# Sequential mutation of a 65-residue minibinder against a Mur ligase C-terminal domain-containing protein

The target is a Mur ligase C-terminal domain-containing protein from a Gammaproteobacteria bacterium.

Target sequence: MKKKKELVQLAFSKSDLIDKSIEALLTFERLQHRYEILGIRNGLTYINDSKSTNISSLLTAVNSTERLYGKRKVVLICGGDSKNQDFSKIKKGALDSLKKILIYGKDKENIINEIGDKADCLLVEDLEDAVNKSRTVSIKGDVVLLSPSCASTDMFLDYKDRGDKFRELSGFS

Starting binder sequence: MYSDETIKRLAKVVKQIEKTLKKLDEDSEEGIELQALAAMLLHDLKQNEPIEEILKEIEEFIEKI

Predicted complex (target, then binder):
């Protein structure tokens, strides 16, 4: 009796600490839209990295996603106002883990000119078109990653608006 | 499922993440990497996956910076 009661209390205490850790991570505002794993819908994992406005953040997201899901499973959505960033400086091989890159936004032509020889790229009309096309090129177990590497104000109010639209288009509340 | 040691380590690491992120510029390379590592930890926790490796990676990252 005494030993069983202690095990029940211990299990309850462990669950509370895990829940508190989850809540702490969820409520830290800087994690929203920064590699936010939304969940799985129809066999595809959706990751919202709408806070990404530069190449460094893009490469971090790409590397993190390869670590979690492996090679050739990730469809990247990127684009927007690049703020004259030089995408040609992305090292050859840095994008090799990606299955495909869907490029939208103000600077999509410049971006594909700079990385089209380093990855399998497709121009799309907007974020909605990107999400729709990501489903057609994906199979069960694949990942749809929004990591724009660009400012959002060409088509959105801010990066939160962009991230919220991606969440909606992906089928999450 | 997680050991007592792992759960206490988790609580410590979460506090270290919060403290470290308050010090880092959110757009710095270190800030971006730590935020992604924290998101991976959150994912593994919600999926009830093993967390010892990601906890170790976060600890080593914070110590390095």
């Amino acid at each position: 009796m005494k030993k069983k009661k202690e095990l029940v209390q211990l299990a309850f205490s462990k669950s509370d600490l895990i829940d508190k850790s989850i809540e702490a991570l969820l409520t830290f505002e800087r994690l929203q839209h920064r590699y936010e794993i939304l969940g799985i819908r129809n066999g595809l994992t959706y990751i919202n990295d709408s806070k990404s406005t530069n190449i460094s953040s893009l490469l971090t997201a790409v590397n993190s996603t390869e670590r979690l899901y492996g090679k050739r499973k990730v469809v990247l959505i990127c684009g927007g106002d690049s703020k004259n960033q030089d995408f040609s400086k992305i090292k050859k091989g840095a994008l090799d883990s990606l299955k495909k890159i869907l490029i939208y936004g103000k600077d999509k032509e410049n971006i594909i000119n700079e990385i089209g020889d380093k990855a399998d790229c497709l121009l799309v009309e907007d974020l909605e078109d990107a999400v729709n096309k990501s489903r057609t090129v994906s199979i069960k177990g694949d990942v749809v990653l929004l990591s724009p590497s660009c400012a959002s104000t060409d088509m959105f109010l801010d990066y939160k608006d962009r991230g919220d639209k991606f969440r909606e288009l992906s089928g999450f509340s | 499922m997680y050991s007592d040691e792992t759960i206490k380590r988790l609580a410590k690491v979460v506090k270290q993440i919060e403290k470290t992120l308050k010090k880092l510029d959110e757009d710095s390379e270190e800030g971006i990497e730590l935020q992604a590592l924290a998101a991976m930890l959150l994912h593994d926790l919600k999926q009830n996956e093993p967390i010892e490796e990601i906890l170790k990676e976060i600890e080593e990252f914070i110590e390095k910076i």

All structures and binding outcomes described here are computed predictions; none has been measured in an assay.

1. The first step combines Asp4Asn and Ala39Leu. Asp4, early in the binder's helix 1, lies against target Leu10 and forms a salt bridge with target Lys14. Ala39, in helix 2, makes only slight contact with target Tyr35 and Ile37. The pair is likely, relative to the running best, detrimental to binding the target, and the starting design is kept. The model no longer places the binder with confidence, so no new contacts can be read. Leu39 is much bulkier than Ala and may fit poorly beside Tyr35, but the two mutations are not separated.

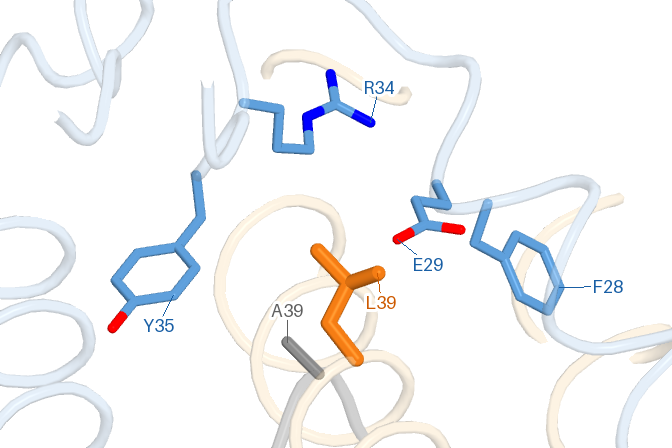
Close-up of Ala39Leu with target residues Phe28, Glu29, Arg34 and Tyr35; the old side chain is gray, the new one orange and the target blue. Dashes in these pictures mark polar contacts in a single prediction; only those that persist from model to model count as bonds in the text.

2. Met40Lys changes a helix 2 residue of the binder that rests against target Leu68. Carrying Met40Lys, the binder is predicted to be improved in binding in relation to the running best, and the mutation is carried forward. Lys40 now reaches target Ile37 and Tyr69 as well as Leu68. A likely reason is that lysine's long aliphatic chain can cover these hydrophobic residues while its charge stays near water.

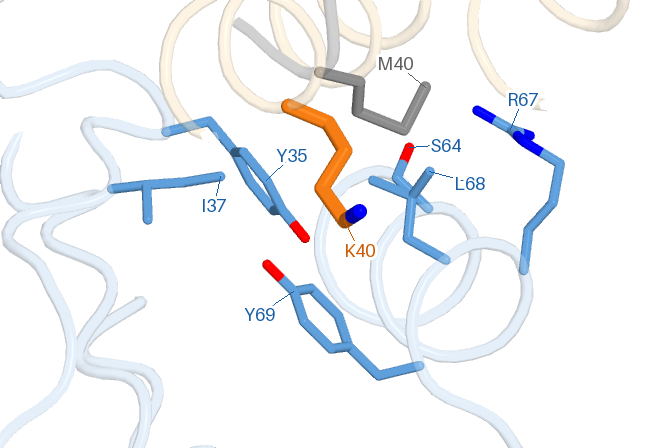
Close-up of Met40Lys with target residues Tyr35, Ile37, Ser64, Arg67, Leu68 and Tyr69.

3. His43Phe lies one helical turn further along helix 2. His43 contacts target Ile37 and Ile40, both in a strand. For His43Phe, binding to the target is predicted to be higher, and Phe43 joins the running best. The new ring keeps both isoleucines and adds target Gly39. Phenylalanine is more hydrophobic than histidine, which probably suits this nonpolar strand better.

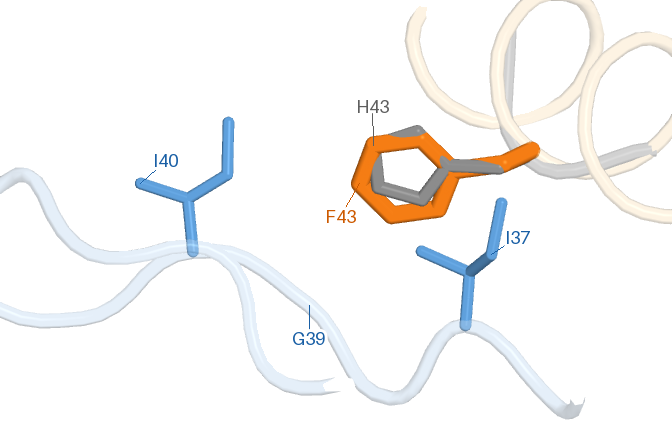
Close-up of His43Phe with target residues Ile37, Gly39 and Ile40.

4. Leu10Thr and Lys46Trp are tried together. Leu10, in helix 1, sits against target Ser21; Lys46, in helix 2, only grazes target Ile22 and Leu26. Binding of the binder after this pair is predicted to be worse than that of the running best, and neither mutation is kept. Thr10 contacts target Ile18 instead of Ser21, Trp46 makes firm contact with Leu26, and binder Glu26 gains a backbone hydrogen bond to target Arg34. Threonine is smaller and more polar than leucine, which may weaken the helix 1 contact, although the tryptophan could equally be at fault.

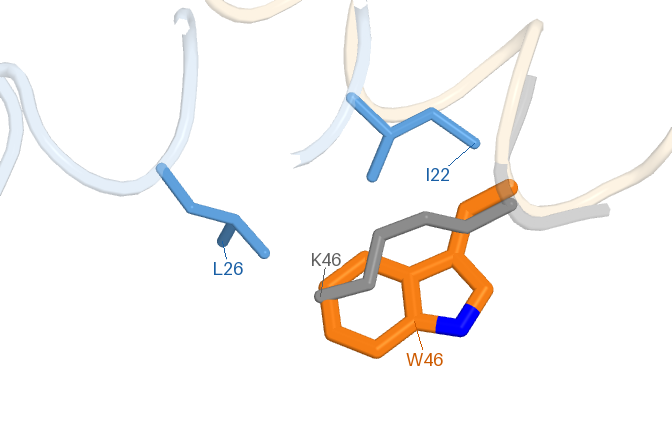
Close-up of Lys46Trp with target residues Ile22 and Leu26.

5. Asp4Tyr is paired with Glu29Lys. Asp4 contacts target Lys14 and forms a salt bridge with it, while Glu29, at the start of helix 2, has only marginal contact with target Ser56 and Thr60. The pair is likely, relative to the running best, neutral for binding the target, and the running best stays as it was. Tyr4 lies against target Leu10 and Lys14 but has no salt bridge; Lys29 keeps a faint contact with Thr60. The broad aromatic surface of tyrosine may make up for the lost charge pairing.

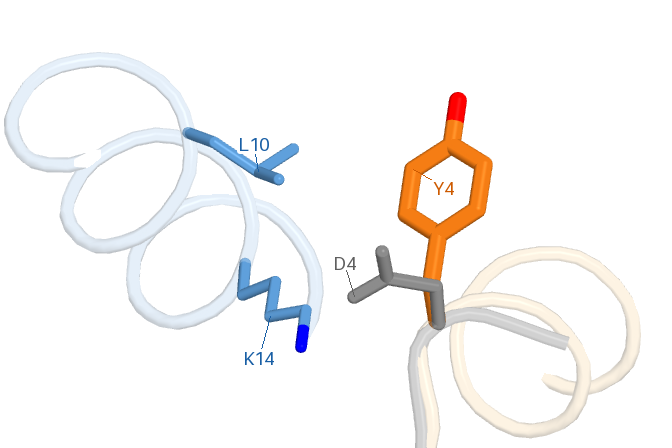
Close-up of Asp4Tyr with target residues Leu10 and Lys14.

6. Ile17Ala and Leu37Glu come next. Ile17, in helix 1, is in contact with target Phe28; Leu37, in helix 2, lightly touches target Arg67 and Leu68. Carrying both, the binder is predicted to be impaired in binding in relation to the running best, and both are dropped. The whole pose shifts. Glu37 forms a salt bridge with Arg67, Asp27 forms one with target Lys51, Glu26 gains a backbone hydrogen bond to target Arg34, and Glu29 settles on target Thr60. Against this, Ala17 has no steady contact, Glu18 and Leu21 both leave Phe28, and Val14 leaves target Leu25. Alanine is probably too small to hold the hydrophobic contact with Phe28, though the pair does not isolate its effect.

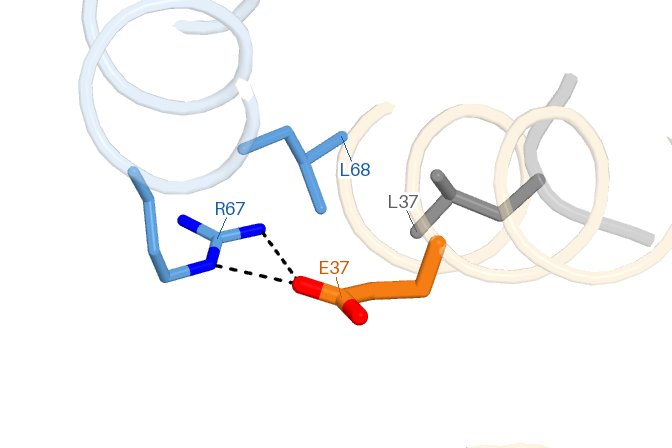
Close-up of Leu37Glu with target residues Arg67 and Leu68, the old binder laid onto the new pose.

7. Glu18Trp and Leu37Tyr are combined. Glu18, in helix 1, lies against target Phe28, and Leu37 has its light contact with target Arg67 and Leu68. For this pair, binding to the target is predicted to be steady, and the running best is unchanged. Trp18 moves to target Ala24 and gives up Phe28. Tyr37 contacts Arg67 and Leu68 more firmly and adds a hydrogen bond to Arg67. The gain at one site may offset the loss at the other.

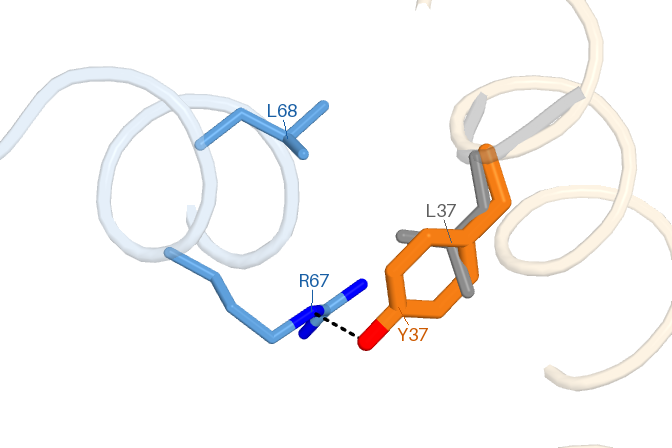
Close-up of Leu37Tyr with target residues Arg67 and Leu68.

8. Glu18Ile is tested alone, again replacing a residue that contacts target Phe28. Binding of the binder after Glu18Ile is predicted to be on par with that of the running best, so Glu18 remains. Ile18 contacts both target Ala24 and Phe28, binder Lys22 also reaches Phe28, and Leu24 gains a backbone hydrogen bond to target Arg30. A hydrophobic side chain suits Ala24 and Phe28, but the contacts do not explain why these additions bring no predicted gain.

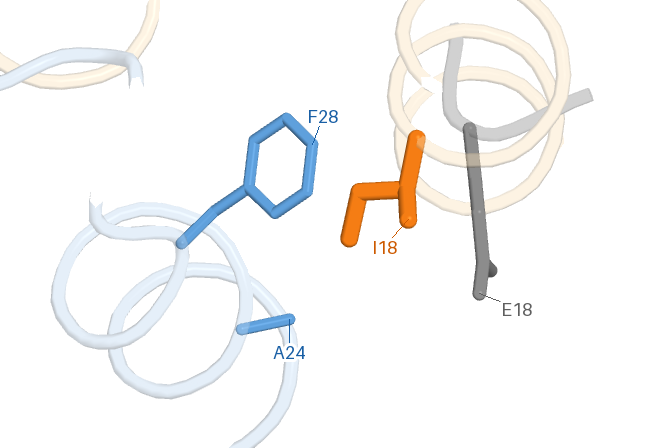
Close-up of Glu18Ile with target residues Ala24 and Phe28.

9. Val14Ile and Leu37Phe are introduced together. Val14, in the middle of helix 1, sits against target Ser21 and Leu25; Leu37 touches target Arg67 and Leu68 only lightly. The pair is likely, relative to the running best, neutral for binding the target, and is not carried forward. Ile14 keeps the same two contacts, and Phe37 rests more fully on Arg67 and Leu68. Isoleucine differs from valine by a single methylene group, so little change at position 14 is unsurprising.

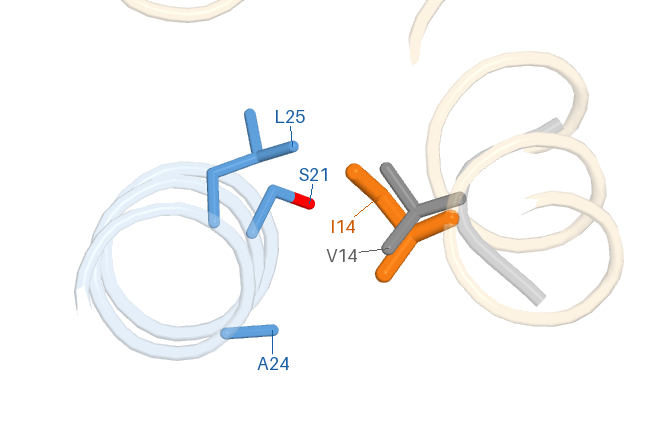
Close-up of Val14Ile with target residues Ser21, Ala24 and Leu25.

10. Ala11Lys alters a helix 1 residue with only slight contact to target Ser21. Carrying Ala11Lys, the binder is predicted to be unchanged in binding in relation to the running best, and Ala11 stays. Lys11 has an equally slight contact, now with target Leu17, while neighboring Val14 loses its contact with Ser21. Neither residue appears to be much engaged at this position, which fits the flat outcome.

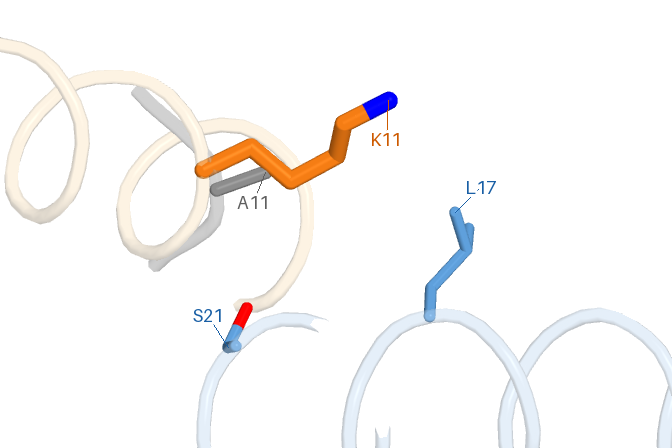
Close-up of Ala11Lys with target residues Leu17 and Ser21.

11. Leu21Pro is combined with Ala39Asn. Leu21, near the end of helix 1, lies against target Phe28; Ala39, in helix 2, contacts target Tyr35 and Ile37. For this pair, binding to the target is predicted to be higher, and both mutations are carried forward. Pro21 still contacts Phe28. The Asn39 side chain hydrogen-bonds to the target backbone at Arg34 and Tyr35. Elsewhere, Glu18 moves from Phe28 to target Ala24, Asp27 gains a salt bridge with target Lys51, and Glu29 contacts target Thr60. Asparagine's polar amide can make bonds that alanine cannot, a plausible source of the gain, but the proline is not tested separately.

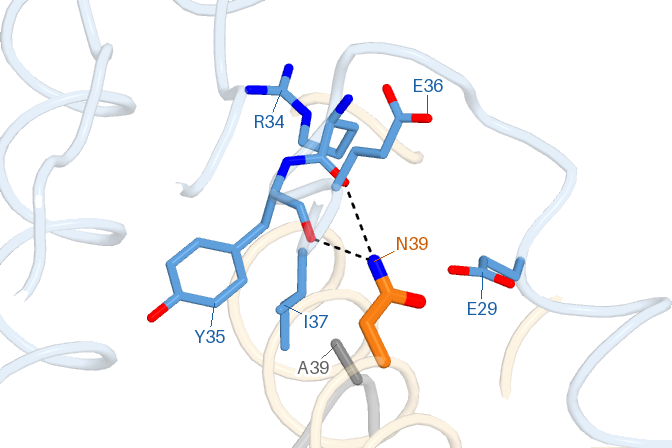
Close-up of Ala39Asn with target residues Glu29, Arg34, Tyr35, Glu36 and Ile37.

12. Gln35Thr is a single mutation in helix 2. The Gln35 side chain hydrogen-bonds to the target backbone at Phe28 and contacts Phe28, Leu31 and Arg34. Binding of the binder after Gln35Thr is predicted to be worse than that of the running best, and Gln35 is retained. Thr35 touches target Arg30, Leu31 and Arg34, but the hydrogen bond is gone. Also lost are the contacts of Glu26 with Leu31 and Glu29 with Thr60, and the salt bridge between Asp27 and Lys51. Threonine is shorter than glutamine and probably cannot span the same stretch of target.

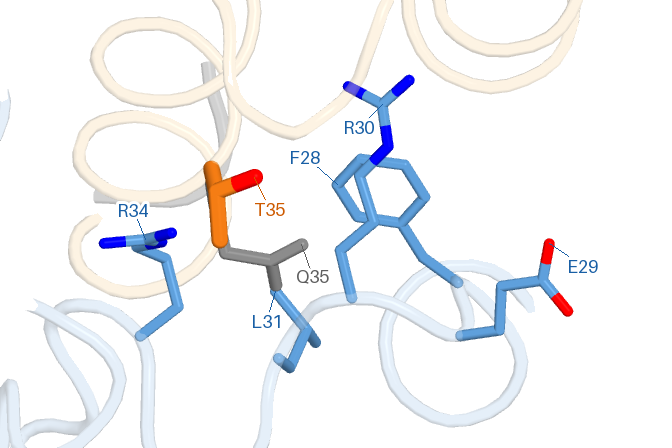
Close-up of Gln35Thr with target residues Phe28, Glu29, Arg30, Leu31 and Arg34.

13. Ile17Met is paired with Lys40Glu. Ile17 contacts target Phe28, and Lys40 lies along target Ile37, Leu68 and Tyr69. The pair is likely, relative to the running best, strongly detrimental to binding the target, and both mutations are rejected. Met17 contacts target Leu25 as well as Phe28, and Glu40 keeps Ile37 and Leu68 while hydrogen-bonding to Tyr69. Pro21 loses Phe28, and Glu29 loses target Thr60. Lys40Glu reverses a charge, which may matter, but the contacts do not account for so large a drop, and the two mutations are not separated.

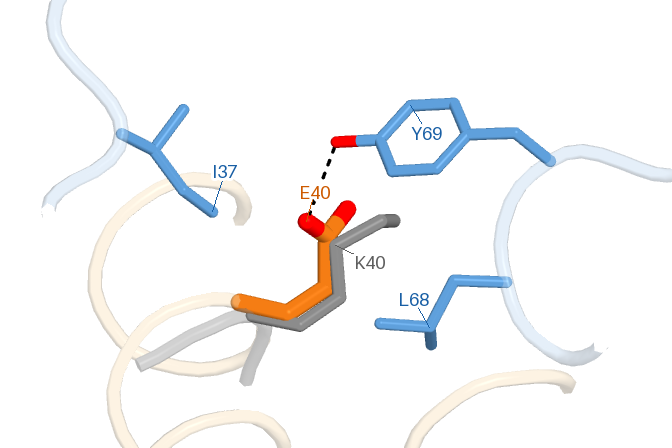
Close-up of Lys40Glu with target residues Ile37, Leu68 and Tyr69.

14. Glu18Ile returns, now with Pro21Leu, which restores the starting residue at position 21. In the running best, Glu18 contacts target Ala24 and Pro21 contacts target Phe28. Carrying both, the binder is predicted to be improved in binding in relation to the running best, and both are carried forward. Ile18 covers Ala24 and Phe28, and Leu21 keeps Phe28 and adds a backbone hydrogen bond to target Arg30. Lys22 also reaches Phe28, Leu24 gains a backbone hydrogen bond to Arg30, and Glu26 rests on Arg30. In exchange, Ile17 leaves Phe28, Glu26 leaves target Leu31, and Asp27 loses its salt bridge with Lys51. Isoleucine's hydrophobic side chain likely suits Ala24 and Phe28 better than a charged one, but the leucine may contribute as much.

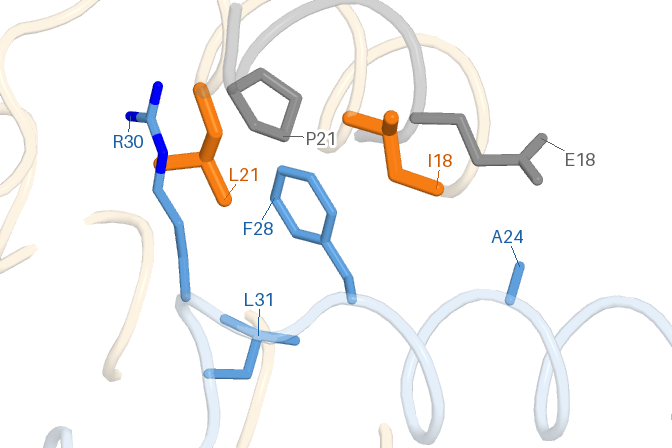
Close-up of Pro21Leu and Glu18Ile with target residues Ala24, Phe28, Arg30 and Leu31.

15. Asp4Glu lengthens the acidic side chain that contacts target Lys14 and pairs with it in a salt bridge. For Asp4Glu, binding to the target is predicted to be steady, and Asp4 is kept. Glu4 still lies against Lys14, though the model no longer shows the salt bridge. The negative charge remains close to the lysine, which may be why little changes.

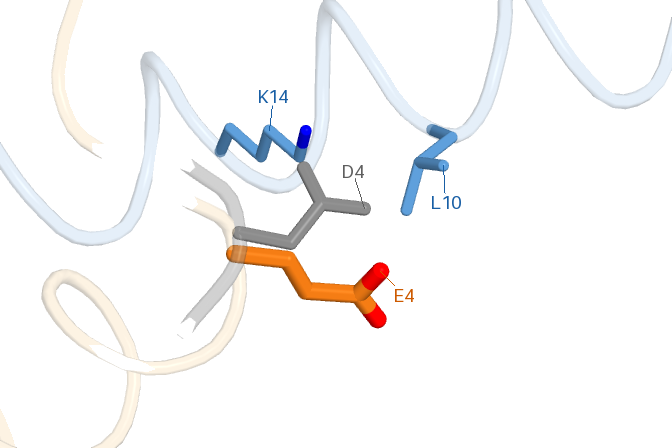
Close-up of Asp4Glu with target residues Leu10 and Lys14.

16. Ile7Ala and Leu10Val trim two hydrophobic residues of helix 1. Ile7 contacts target Lys14, Leu17 and Ile18; Leu10 contacts target Ile18 and Ser21. Binding of the binder after this pair is predicted to be better than that of the running best, and both mutations are carried forward. Ala7 keeps Leu17 and Ile18, and Val10 keeps Ile18. On helix 2, Leu45 now reaches Ile18 and Lys46 reaches target Ile22, while Leu41 loses target Leu25. The smaller side chains remain nonpolar and may leave room for helix 2 to approach Ile18, although the share of each is unknown.

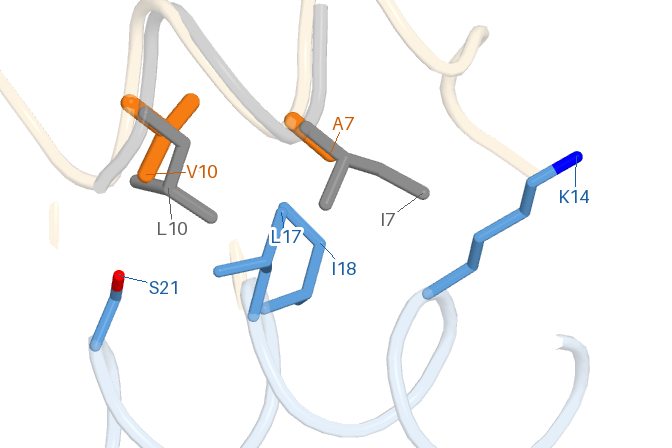
Close-up of Ile7Ala and Leu10Val with target residues Lys14, Leu17, Ile18 and Ser21.

17. Glu57Met changes a helix 3 residue that contacts target Arg67 and forms a salt bridge with it. The mutation is likely, relative to the running best, neutral for binding the target, and Glu57 stays. Met57 loses the salt bridge but touches target Leu68 in addition to Arg67. Hydrophobic contact may stand in for the lost charge pairing.

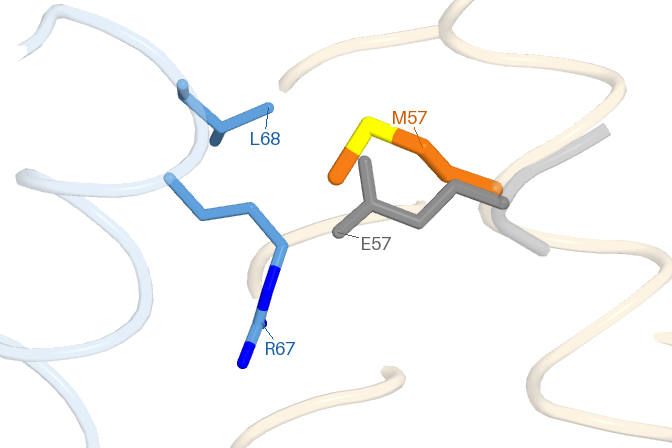
Close-up of Glu57Met with target residues Arg67 and Leu68.

18. Gly31Ala lies near the start of helix 2, where Gly31 has no steady contact with the target. Carrying Gly31Ala, the binder is predicted to be unchanged in binding in relation to the running best, and Gly31 is kept. Ala31 has a faint contact with target Arg30. Gln35 gains a hydrogen bond to target Arg34, while Leu24 loses its backbone hydrogen bond to Arg30. One polar contact gained and one lost may roughly cancel.

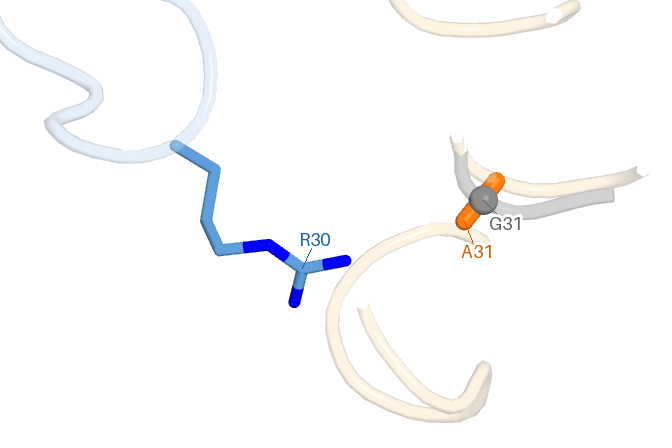
Close-up of Gly31Ala with target residue Arg30.

19. Lys22Glu is combined with Glu57Met. Lys22, in helix 1, lies against target Phe28, and Glu57 contacts target Arg67 and forms a salt bridge with it. For this pair, binding to the target is predicted to be steady, and neither mutation is adopted. Glu22 still contacts Phe28, and Met57 again trades the salt bridge for contact with Arg67 and Leu68. The contact with Phe28 survives the change of charge at position 22, which suggests that the charge there matters little.

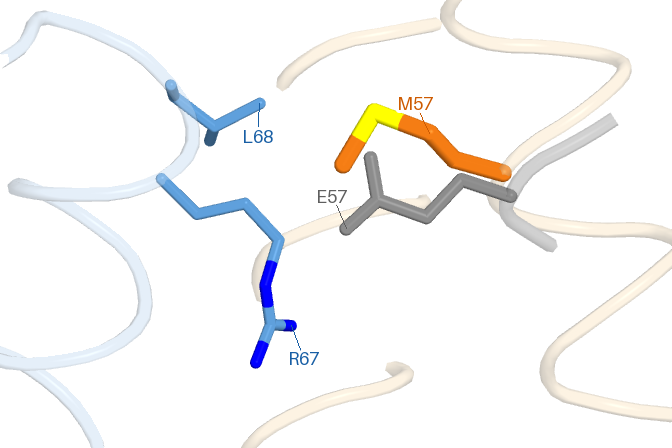
Close-up of Glu57Met with target residues Arg67 and Leu68.

The overall best design is the one reached at step 16. It differs from the start by Ile7Ala, Leu10Val, Glu18Ile, Ala39Asn, Met40Lys and His43Phe, and its binding is predicted to be far better than that of the starting design.

Final binder sequence: MYSDETAKRVAKVVKQIIKTLKKLDEDSEEGIELQALANKLLFDLKQNEPIEEILKEIEEFIEKI

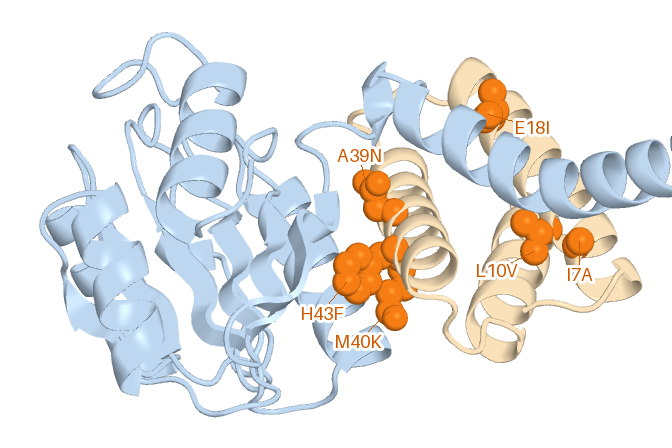
The whole final complex, with the target pale blue, the binder pale orange and the side chains that differ from the start shown as orange spheres.

For this target, the predictions favor a two-helix binding face that is mostly nonpolar, with polar groups at chosen points. On helix 1, positions 7 and 10 face target Leu17 and Ile18, where small nonpolar residues do well together; the one polar replacement, Thr10, appears only in a weaker pair. Position 14 accepts valine or isoleucine against Leu25. Positions 18 and 21 serve Ala24 and Phe28, and isoleucine with leucine is favored there, although Glu18Ile alone is neutral in the earlier background. Ile17 is best left alone, since alanine and methionine both occur in weaker pairs, neither tested separately.

On helix 2, position 43 favors an aromatic, hydrophobic side chain against Ile37, Gly39 and Ile40. Position 40 favors lysine over methionine, and glutamate there is a risk, though it was tried only alongside Ile17Met. Position 39 appears to want a side chain that can hydrogen-bond to the exposed backbone around Arg34 and Tyr35; bulky leucine is doubtful. Position 35 has the clearest warning, because shortening glutamine to threonine is predicted to weaken binding by itself.

The edges are more tolerant. Glutamate replaces Asp4 at no predicted cost, as does tyrosine when paired with Glu29Lys, so the salt bridge with Lys14 seems useful but not essential. The same holds for Glu57 and its salt bridge with Arg67. Aromatic residues at position 37 gain contacts without a predicted benefit, a reminder that added contacts alone do not ensure a better binder.